The target was a bacterial toxin.

Target sequence: MKAFCWDAEKNKQLKAERGVQFEQVVLAIQQGQLLDILQHHNPEKYPHQRIFIVKFNNYIYCVPFIEDDQTIFLKTIIPNRKMTKRYRGS

Starting nanobody, numbered sequentially along its chain: QLQLVESGGGLVQAGGSLRLSCTASGSYSRMGWFRQGPGKEREFVAVIFWKSGSIFYVDSVKGRFTISRDNAKNTLYLQMNSLKSEDTAVYYCAANRRPGDWDYRYWGKGTRVTVSS

Here is the predicted structure of the unmutated complex.
């Protein structure tokens, strides 16, 4: 597994604006709460970008990332209401 | 109904290797390995997403364990190298059929791995 990294200013912004941070994503993945890995919705323009689907805080998040040989760079944390409703209603 | 059968556990010296197998009787969207050491909670080890082939490992096994699959045999493997005493556990194969399920619904009975020093 490659090292996780992110922009520290973006992490601070996510914490302040959305109450989430990249450390929660890493912890959720390590605890087995990685539900899927999806292609970017525009894979022709972004062929090395993918999306983690992770669960934490009783919610589903989409986490776009860029991967190179040494690292997984987490770009942002996007709450997904549709997936959260679908899975909670099961 | 999905059945998961693990095999390949045993006693091995530290630094040694084992290969675990998990044979499934149905189709699934993701399949993975968990383990439970003595007196500990069950913990995630590795996952493969069957359609995409994407793989993920917990940090503690990175570089030592390799998850793989054989689609023709419907079998999941865990190659465990450079084993340490802290890898001693019952190893469970787990699976989901649907991508939308949050929890793993199907579990094997487990196979015991003991790493002696």
């Amino acid at each position: 597994m490659k090292a996780f990294c992110w922009d520290a200013e973006k992490n601070k912004q996510l914490k302040a604006e959305r109450g989430v941070q990249f450390e929660q994503v890493v912890l959720a993945i390590q605890q087995g709460q990685l539900l899927d890995i999806l292609q970017h919705h525009n894979p022709e323009k972004y062929p090395h970008q993918r999306i983690f689907i992770v669960k934490f805080n009783n919610y589903i998040y989409c986490v776009p990332f860029i991967e190179d040989d040494q690292t997984i760079f987490l770009k942002t944390i996007i709450p997904n209401r549709k997936m959260t409703k679908r899975y909670r209603g099961s | 109904q999905l059945q998961l059968v693990e095999s390949g556990g045993g006693l091995v010296q530290a630094g040694g290797s084992l290969r675990l197998s998990c044979t499934a009787s149905g189709s699934y969207s993701r399949m993975g390995w968990f383990r439970q050491g003595p007196g500990k909670e069950r913990e995630f080890v590795a996952v493969i997403f069957w359609k995409s082939g994407s793989i993920f490992y917990v940090d503690s096994v990175k570089g030592r364990f390799t998850i793989s699959r054989d689609n023709a045999k419907n079998t999941l493997y865990l190659q465990m190298n450079s084993l340490k005493s802290e890898d001693t556990a019952v190893y469970y194969c787990a699976a989901n059929r649907r991508p939308g399920d949050w929890d793993y619904r199907y579990w094997g009975k487990g196979t015991r791995v003991t790493v002696s020093s």

All structures and outcomes here were computed, and none was measured in an experiment.

## Trial 1: Arg30 to tyrosine

Relative to the starting design, a binder with tyrosine in place of Arg30 was predicted to bind far worse. This CDR1 arginine had rested against the target's strand residue Leu35 and hydrogen-bonded to its backbone. The variant could not be placed reliably on the toxin, so the loss of that bond was only a possible cause.

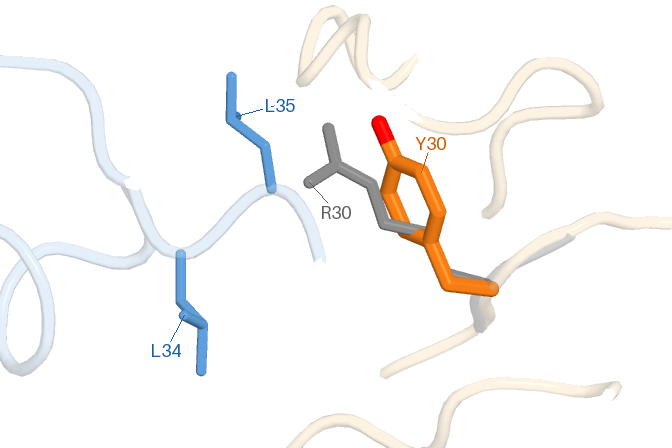
Tyrosine (orange) in place of binder Arg30 (gray), overlaid on the earlier pose beside target Leu34 and Leu35 (blue). Only one of the repeated predictions is pictured each time, with dashes for its possible hydrogen bonds; the text goes by what most predictions agree on, which may be fewer bonds.

## Trial 2: Phe49 to isoleucine

Isoleucine in place of Phe49, in the binder's CDR2, was expected to lower affinity sharply. The phenylalanine had lain across target Leu34, Leu35, Asp36 and Ile37. No dependable pose emerged for the variant, but a smaller, branched side chain may have been unable to cover that stretch as a flat ring did.

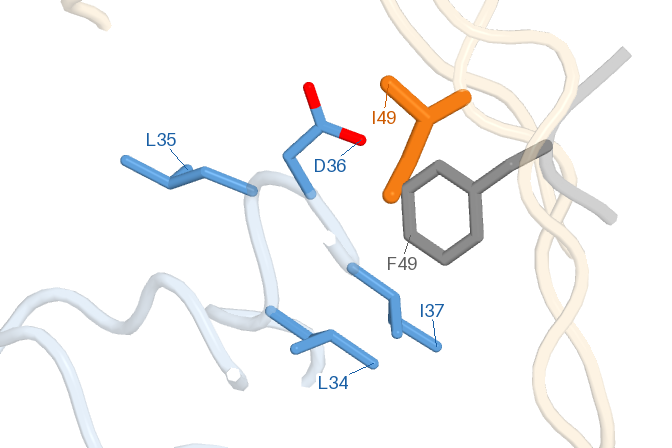
Isoleucine in place of binder Phe49, with target Leu34 through Ile37.

## Trial 3: Trp102 to tyrosine

Between the starting design and a variant with tyrosine in place of Trp102, neither was the better predicted binder. This CDR3 tryptophan had touched target Lys55, Asn58, Ile60, Thr84, Tyr87 and Arg88. Tyrosine kept Lys55, Ile60 and Tyr87, while binder Arg30 lost its bond to the target backbone. The lost contacts apparently mattered little here, and tryptophan stayed.

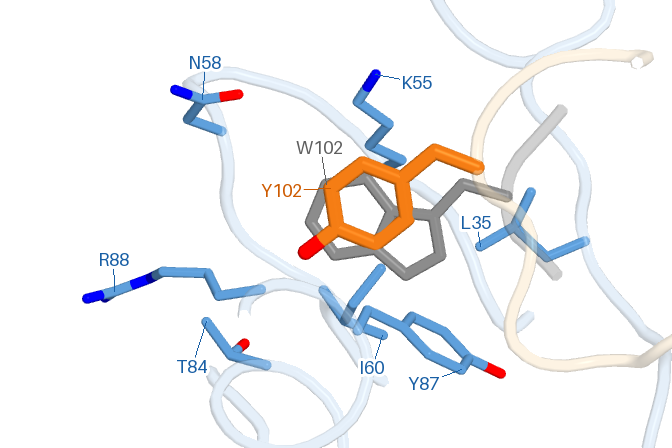
Tyrosine in place of binder Trp102, with target residues including Lys55, Ile60 and Tyr87.

## Trial 4: Phe49 to asparagine

Compared with the starting design, asparagine in place of Phe49 gave weaker predicted binding. With the ring removed from target Leu34 through Ile37, the binder's placement became uncertain. A small polar amide was presumably a poor match for that mostly nonpolar patch, although the larger loss with isoleucine suggested that hydrophobicity alone was not enough.

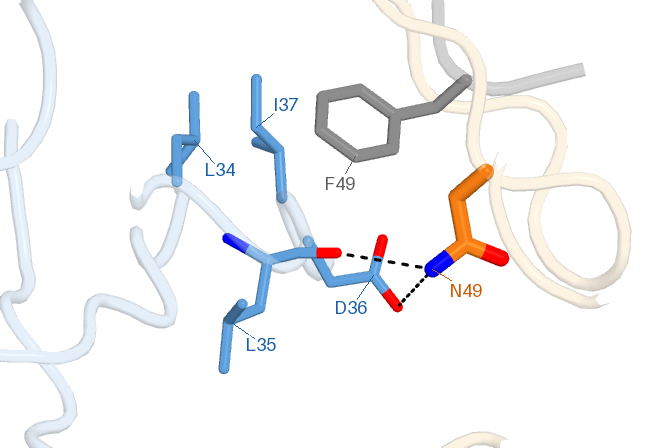
Asparagine in place of binder Phe49, with target Leu34 through Ile37.

## Trial 5: Ser54 to methionine

Methionine in place of Ser54, in CDR2, was expected to raise affinity greatly, and this variant became the best design so far. Serine had touched target Ile37 and hydrogen-bonded to Arg50. Methionine gave up that bond and reached a hydrophobic cluster of target Ile37, Phe52, Phe65 and Ile72, which plausibly explained the gain.

The pose also shifted. Binder Trp102 left target Lys55 and Asn58 and met Met83, and binder Arg30 bonded to the backbone of target Leu34 instead of Leu35.

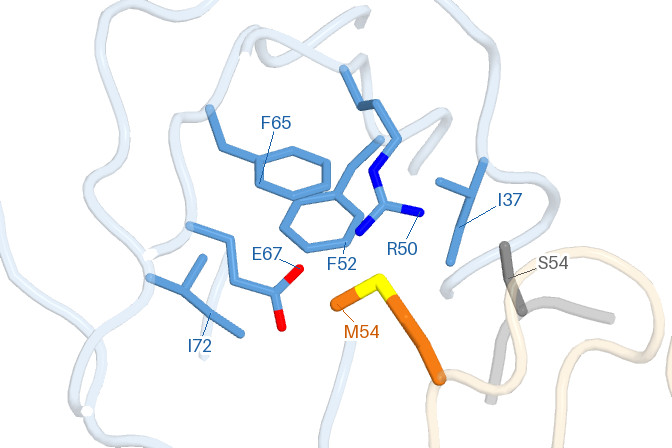
Methionine in place of binder Ser54, with target residues including Ile37, Arg50, Phe52 and Phe65.

## Trial 6: Arg30 to phenylalanine

Of the best design so far and a variant with phenylalanine in place of Arg30, the former was by far the better predicted binder. Arginine had lain against target Leu35 and donated a hydrogen bond to the Leu34 backbone, which a phenyl ring cannot do. As with tyrosine, no trustworthy pose resulted.

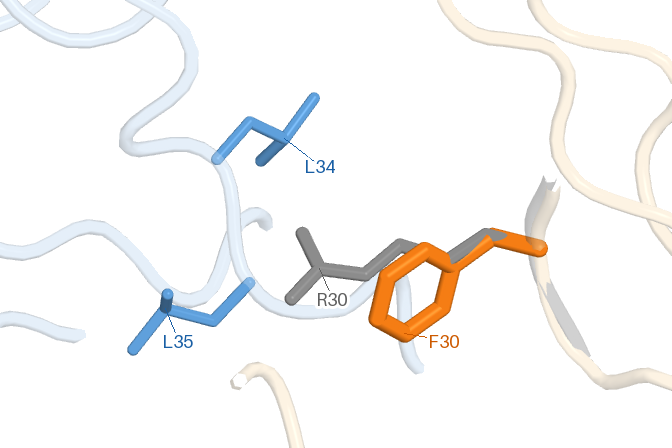
Phenylalanine in place of binder Arg30, overlaid on the earlier pose beside target Leu34 and Leu35.

## Trial 7: Trp102 to alanine

Relative to the best design so far, alanine in place of Trp102 gave about the same predicted binding and was not kept. Tryptophan had contacted target Leu35, Ile53, Ile60, Met83 and Tyr87, whereas alanine reached only Leu35. However, binder Gly100 gained a backbone-to-backbone bond with target Leu35, and binder Arg30 moved its bond back to that residue. These changes may have offset the lost packing.

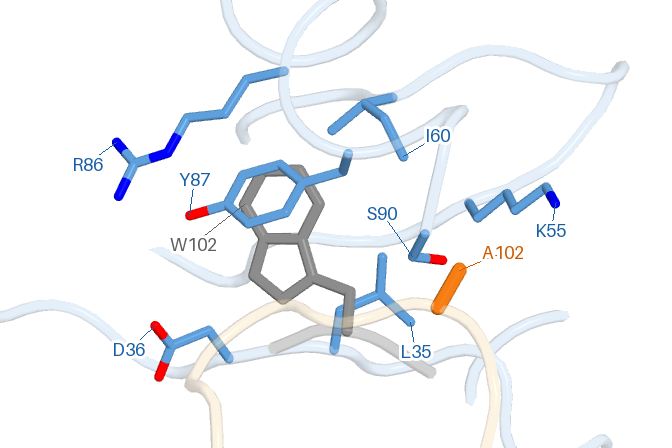
Alanine in place of binder Trp102, with target residues including Leu35, Ile60 and Tyr87.

## Trial 8: Asp103 to methionine

Methionine in place of Asp103, in CDR3, was expected to leave affinity essentially intact. Aspartate had only grazed target Tyr87, and methionine found no lasting partner, so the position seemed peripheral in this pose. Aspartate was retained.

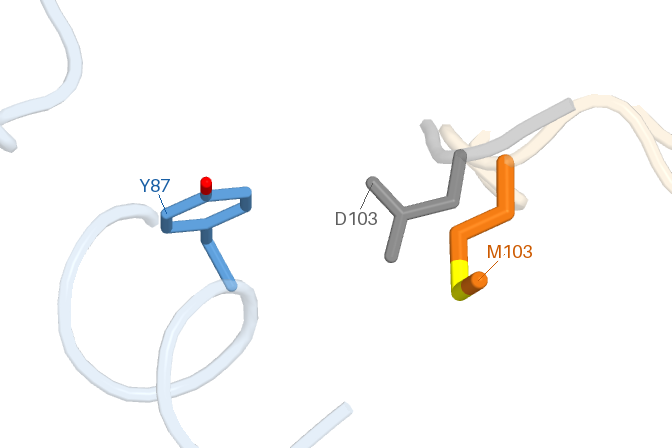
Methionine in place of binder Asp103, with target Tyr87.

## Trial 9: Positions 28, 100 and 101

This trial put valine in place of Tyr28, leucine in place of Gly100 and glutamine in place of Asp101. Of this variant and the best design so far, the better predicted binder was the variant, and all three edits were carried forward.

Binder Gly100 had made a backbone hydrogen bond to target Arg86, whereas leucine settled against target Asp36, Ile53 and Tyr87. Binder position 101 traded a faint contact with target Arg86 for faint ones with Leu35 and Ser90, and position 28 had no stable contact before or after. Binder Phe56 gained target Ile37, while binder Trp102 left target Leu35 and Met83 for packing and a backbone bond with Lys55. Leucine's added nonpolar contact was a plausible contributor, but no edit was tested alone.

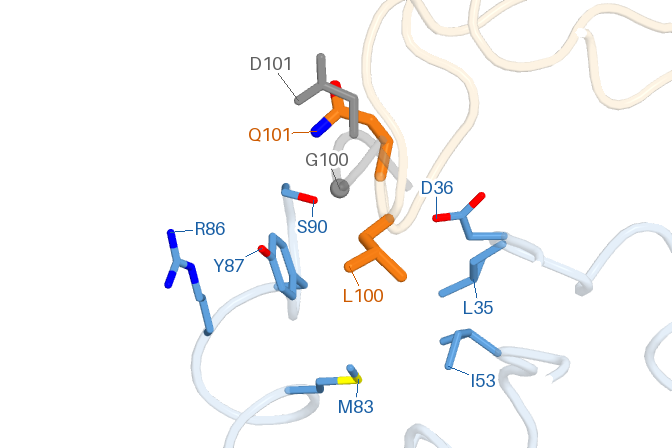
Leucine in place of binder Gly100 and glutamine in place of Asp101, with target residues including Asp36, Ile53, Arg86 and Tyr87.

## Trial 10: Arg105 to tyrosine

Against the best design so far, a binder with tyrosine in place of Arg105 was predicted to bind about equally. At this position late in CDR3, arginine had merely brushed the target's terminal Ser90. Tyrosine leaned on that residue and hydrogen-bonded to its backbone, but contacts with a chain end may be worth little. The edit was dropped.

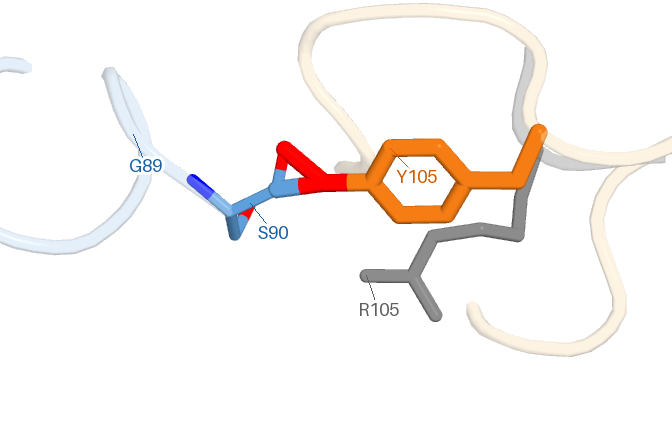
Tyrosine in place of binder Arg105, with target Gly89 and Ser90.

## Trial 11: Arg30 to glutamate

Glutamate in place of the binder's Arg30 was expected to lower affinity severely. Arginine was by then bonding to the backbones of both target Leu34 and Leu35. A carboxylate cannot donate hydrogen bonds to backbone carbonyls, which may be why the variant had no convincing pose.

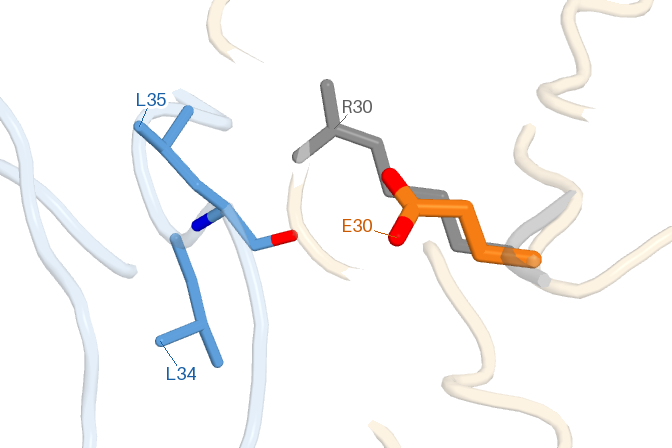
Glutamate in place of binder Arg30, overlaid on the earlier pose beside target Leu34 and Leu35.

## Trial 12: Arg30 to proline

Between the best design so far and a variant with proline in place of Arg30, the prediction strongly favored the former. Again the variant's placement was unresolved. Proline could have distorted CDR1, but the simplest reading of all four replacements was that none matched arginine's reach and hydrogen bonding toward target Leu34 and Leu35.

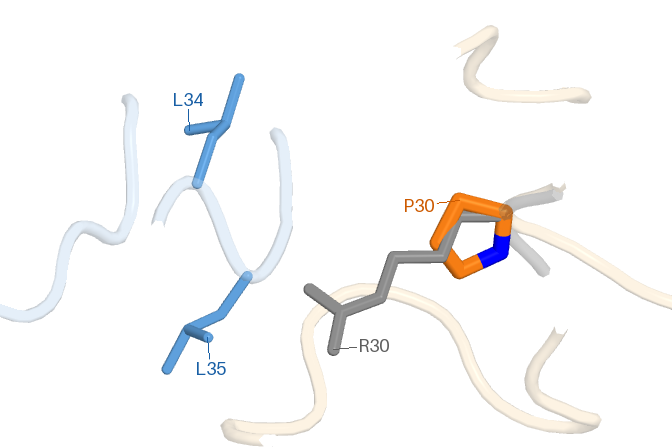
Proline in place of binder Arg30, overlaid on the earlier pose beside target Leu34 and Leu35.

## Trial 13: Trp102 to glutamine

Relative to the best design so far, glutamine in place of Trp102 was predicted to weaken binding. Tryptophan had spread over target Lys55, Asn58, Tyr59, Ile60, Tyr87, Arg88 and Ser90, with backbone bonds to Lys55 and Ser90. Glutamine kept only the packing with Lys55 and Tyr87, and binder Asp103 lost a salt bridge to target Lys55. The large ring may have become more important after trial 9, though the replacements tolerated earlier were different residues.

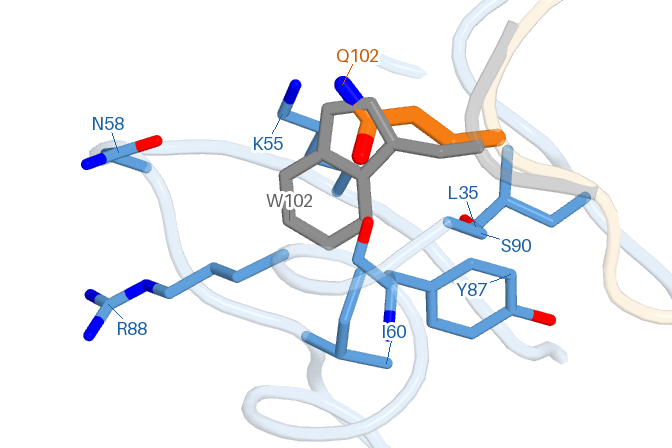
Glutamine in place of binder Trp102, with target residues including Lys55, Ile60, Tyr87 and Ser90.

## Trial 14: Trp102 to asparagine

Asparagine in place of the binder's Trp102 was expected to lower affinity. Tryptophan's broad footprint shrank to target Lys55 alone, and the salt bridge from binder Asp103 disappeared again. Asparagine did hydrogen-bond to that lysine, but this apparently could not make up for the lost surface.

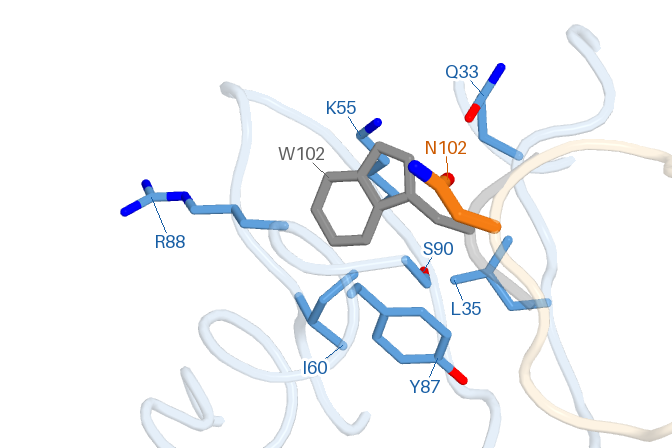
Asparagine in place of binder Trp102, with target residues including Lys55, Ile60 and Tyr87.

## Trial 15: Met54 to serine

Of the best design so far and a variant with serine in place of Met54, the better predicted binder was the variant, which was carried forward. Methionine had contacted target Ile37, Arg50, Phe52 and Phe65, while serine simply hydrogen-bonded to Arg50. Binder Tyr57 and Asp59 gained backbone bonds to the target's helical Gln30, and binder Arg30 lost its bond to target Leu34.

This reversed the preference of trial 5. Only the three edits of trial 9 separated the two comparisons, so they may have favored a seating in which these polar contacts outweighed methionine's packing.

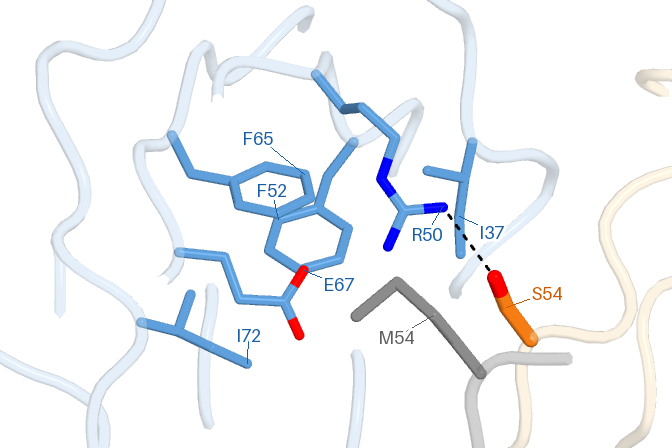
Serine in place of binder Met54, with target residues including Ile37, Arg50, Phe52 and Phe65.

## Trial 16: Positions 56, 101 and 102

This trial put tyrosine in place of Phe56, aspartate in place of Gln101 and alanine in place of Trp102. Relative to the best design so far, the variant was predicted to bind far worse.

At binder position 56, just past CDR2, tyrosine kept target Ile29 and Leu34 and gained Phe4, but lost Ile37 and Phe52. Position 101 remained marginal. Alanine touched only target Leu35, Lys55 and Tyr87, without tryptophan's backbone bonds, and the bonds from binder Tyr57 and Asp59 to target Gln30 vanished. Losses in both regions may have contributed, and no single edit could be blamed.

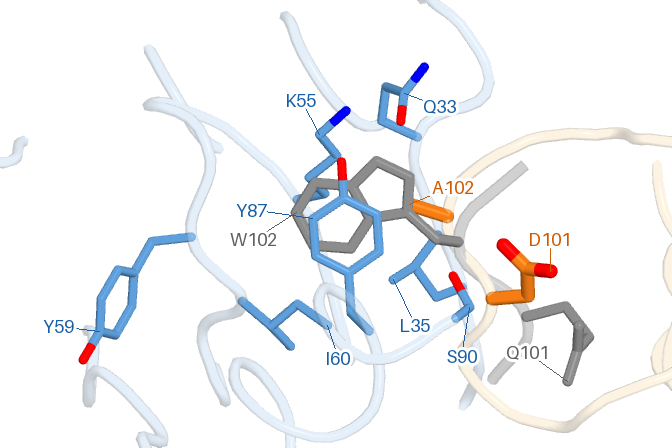
Alanine in place of binder Trp102 and aspartate in place of Gln101, with target residues including Leu35, Lys55, Tyr87 and Ser90.

## Trial 17: Ser54 to arginine

Arginine in place of the binder's Ser54 was expected to lower affinity and was not kept. It touched target Ile37 and formed a salt bridge with Glu67, but lost serine's bond to Arg50 and brought a positive charge near target Lys2 and Arg50. Repulsion probably outweighed the new pairing.

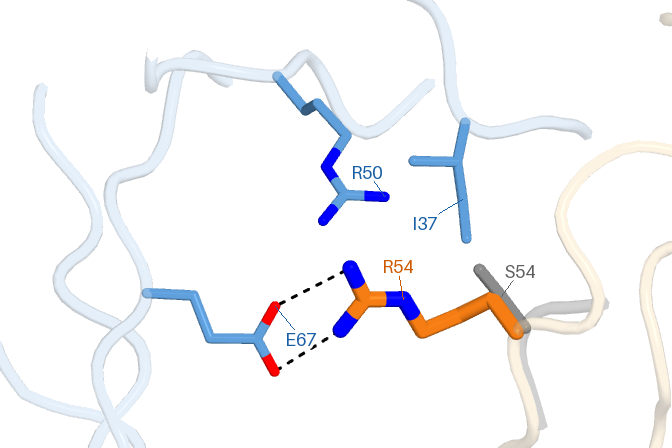
Arginine in place of binder Ser54, with target Ile37, Arg50 and Glu67.

## What the predictions favored

The best design overall came from trial 15 and was predicted to bind far better than the start. It differed only by valine in place of Tyr28, leucine in place of Gly100 and glutamine in place of Asp101, and its interface was modelled with confidence.

Final sequence: QLQLVESGGGLVQAGGSLRLSCTASGSVSRMGWFRQGPGKEREFVAVIFWKSGSIFYVDSVKGRFTISRDNAKNTLYLQMNSLKSEDTAVYYCAANRRPLQWDYRYWGKGTRVTVSS

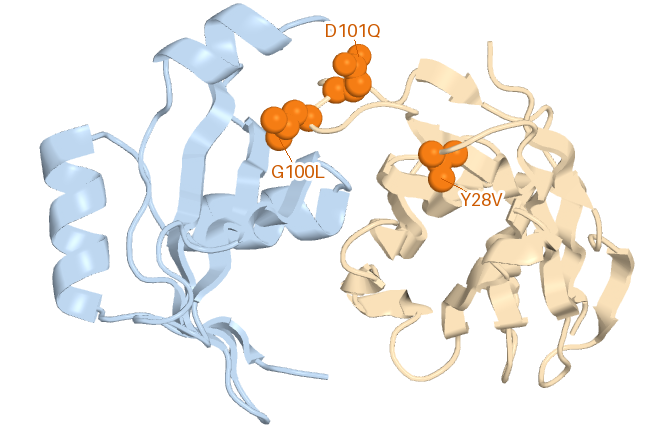
The final complex, with the target pale blue, the binder pale orange and side chains that differ from the start as orange spheres.

The predictions favored a binder that held the target's Leu34 to Ile37 stretch with arginine at position 30, for backbone hydrogen bonding, and phenylalanine at 49, for broad packing. In CDR3 they favored Leu100 against target Ile53 and Tyr87, tested only together with Val28 and Gln101. In that setting, the large ring of binder Trp102 covered target Lys55, Ile60 and the C-terminal residues, while binder Asp103 paired with target Lys55. Position 54 then did best as a small, polar serine facing target Arg50, although methionine had been preferred in the starting background. Binder Phe44 and Phe56 supplied further packing, and Tyr57 and Asp59 bonded to target Gln30, but none of these four was varied alone.

The predictions argued against aromatic, acidic or proline residues at binder position 30, smaller nonaromatic ones at 49, a positive charge at 54 and, in the later designs, polar amides at 102.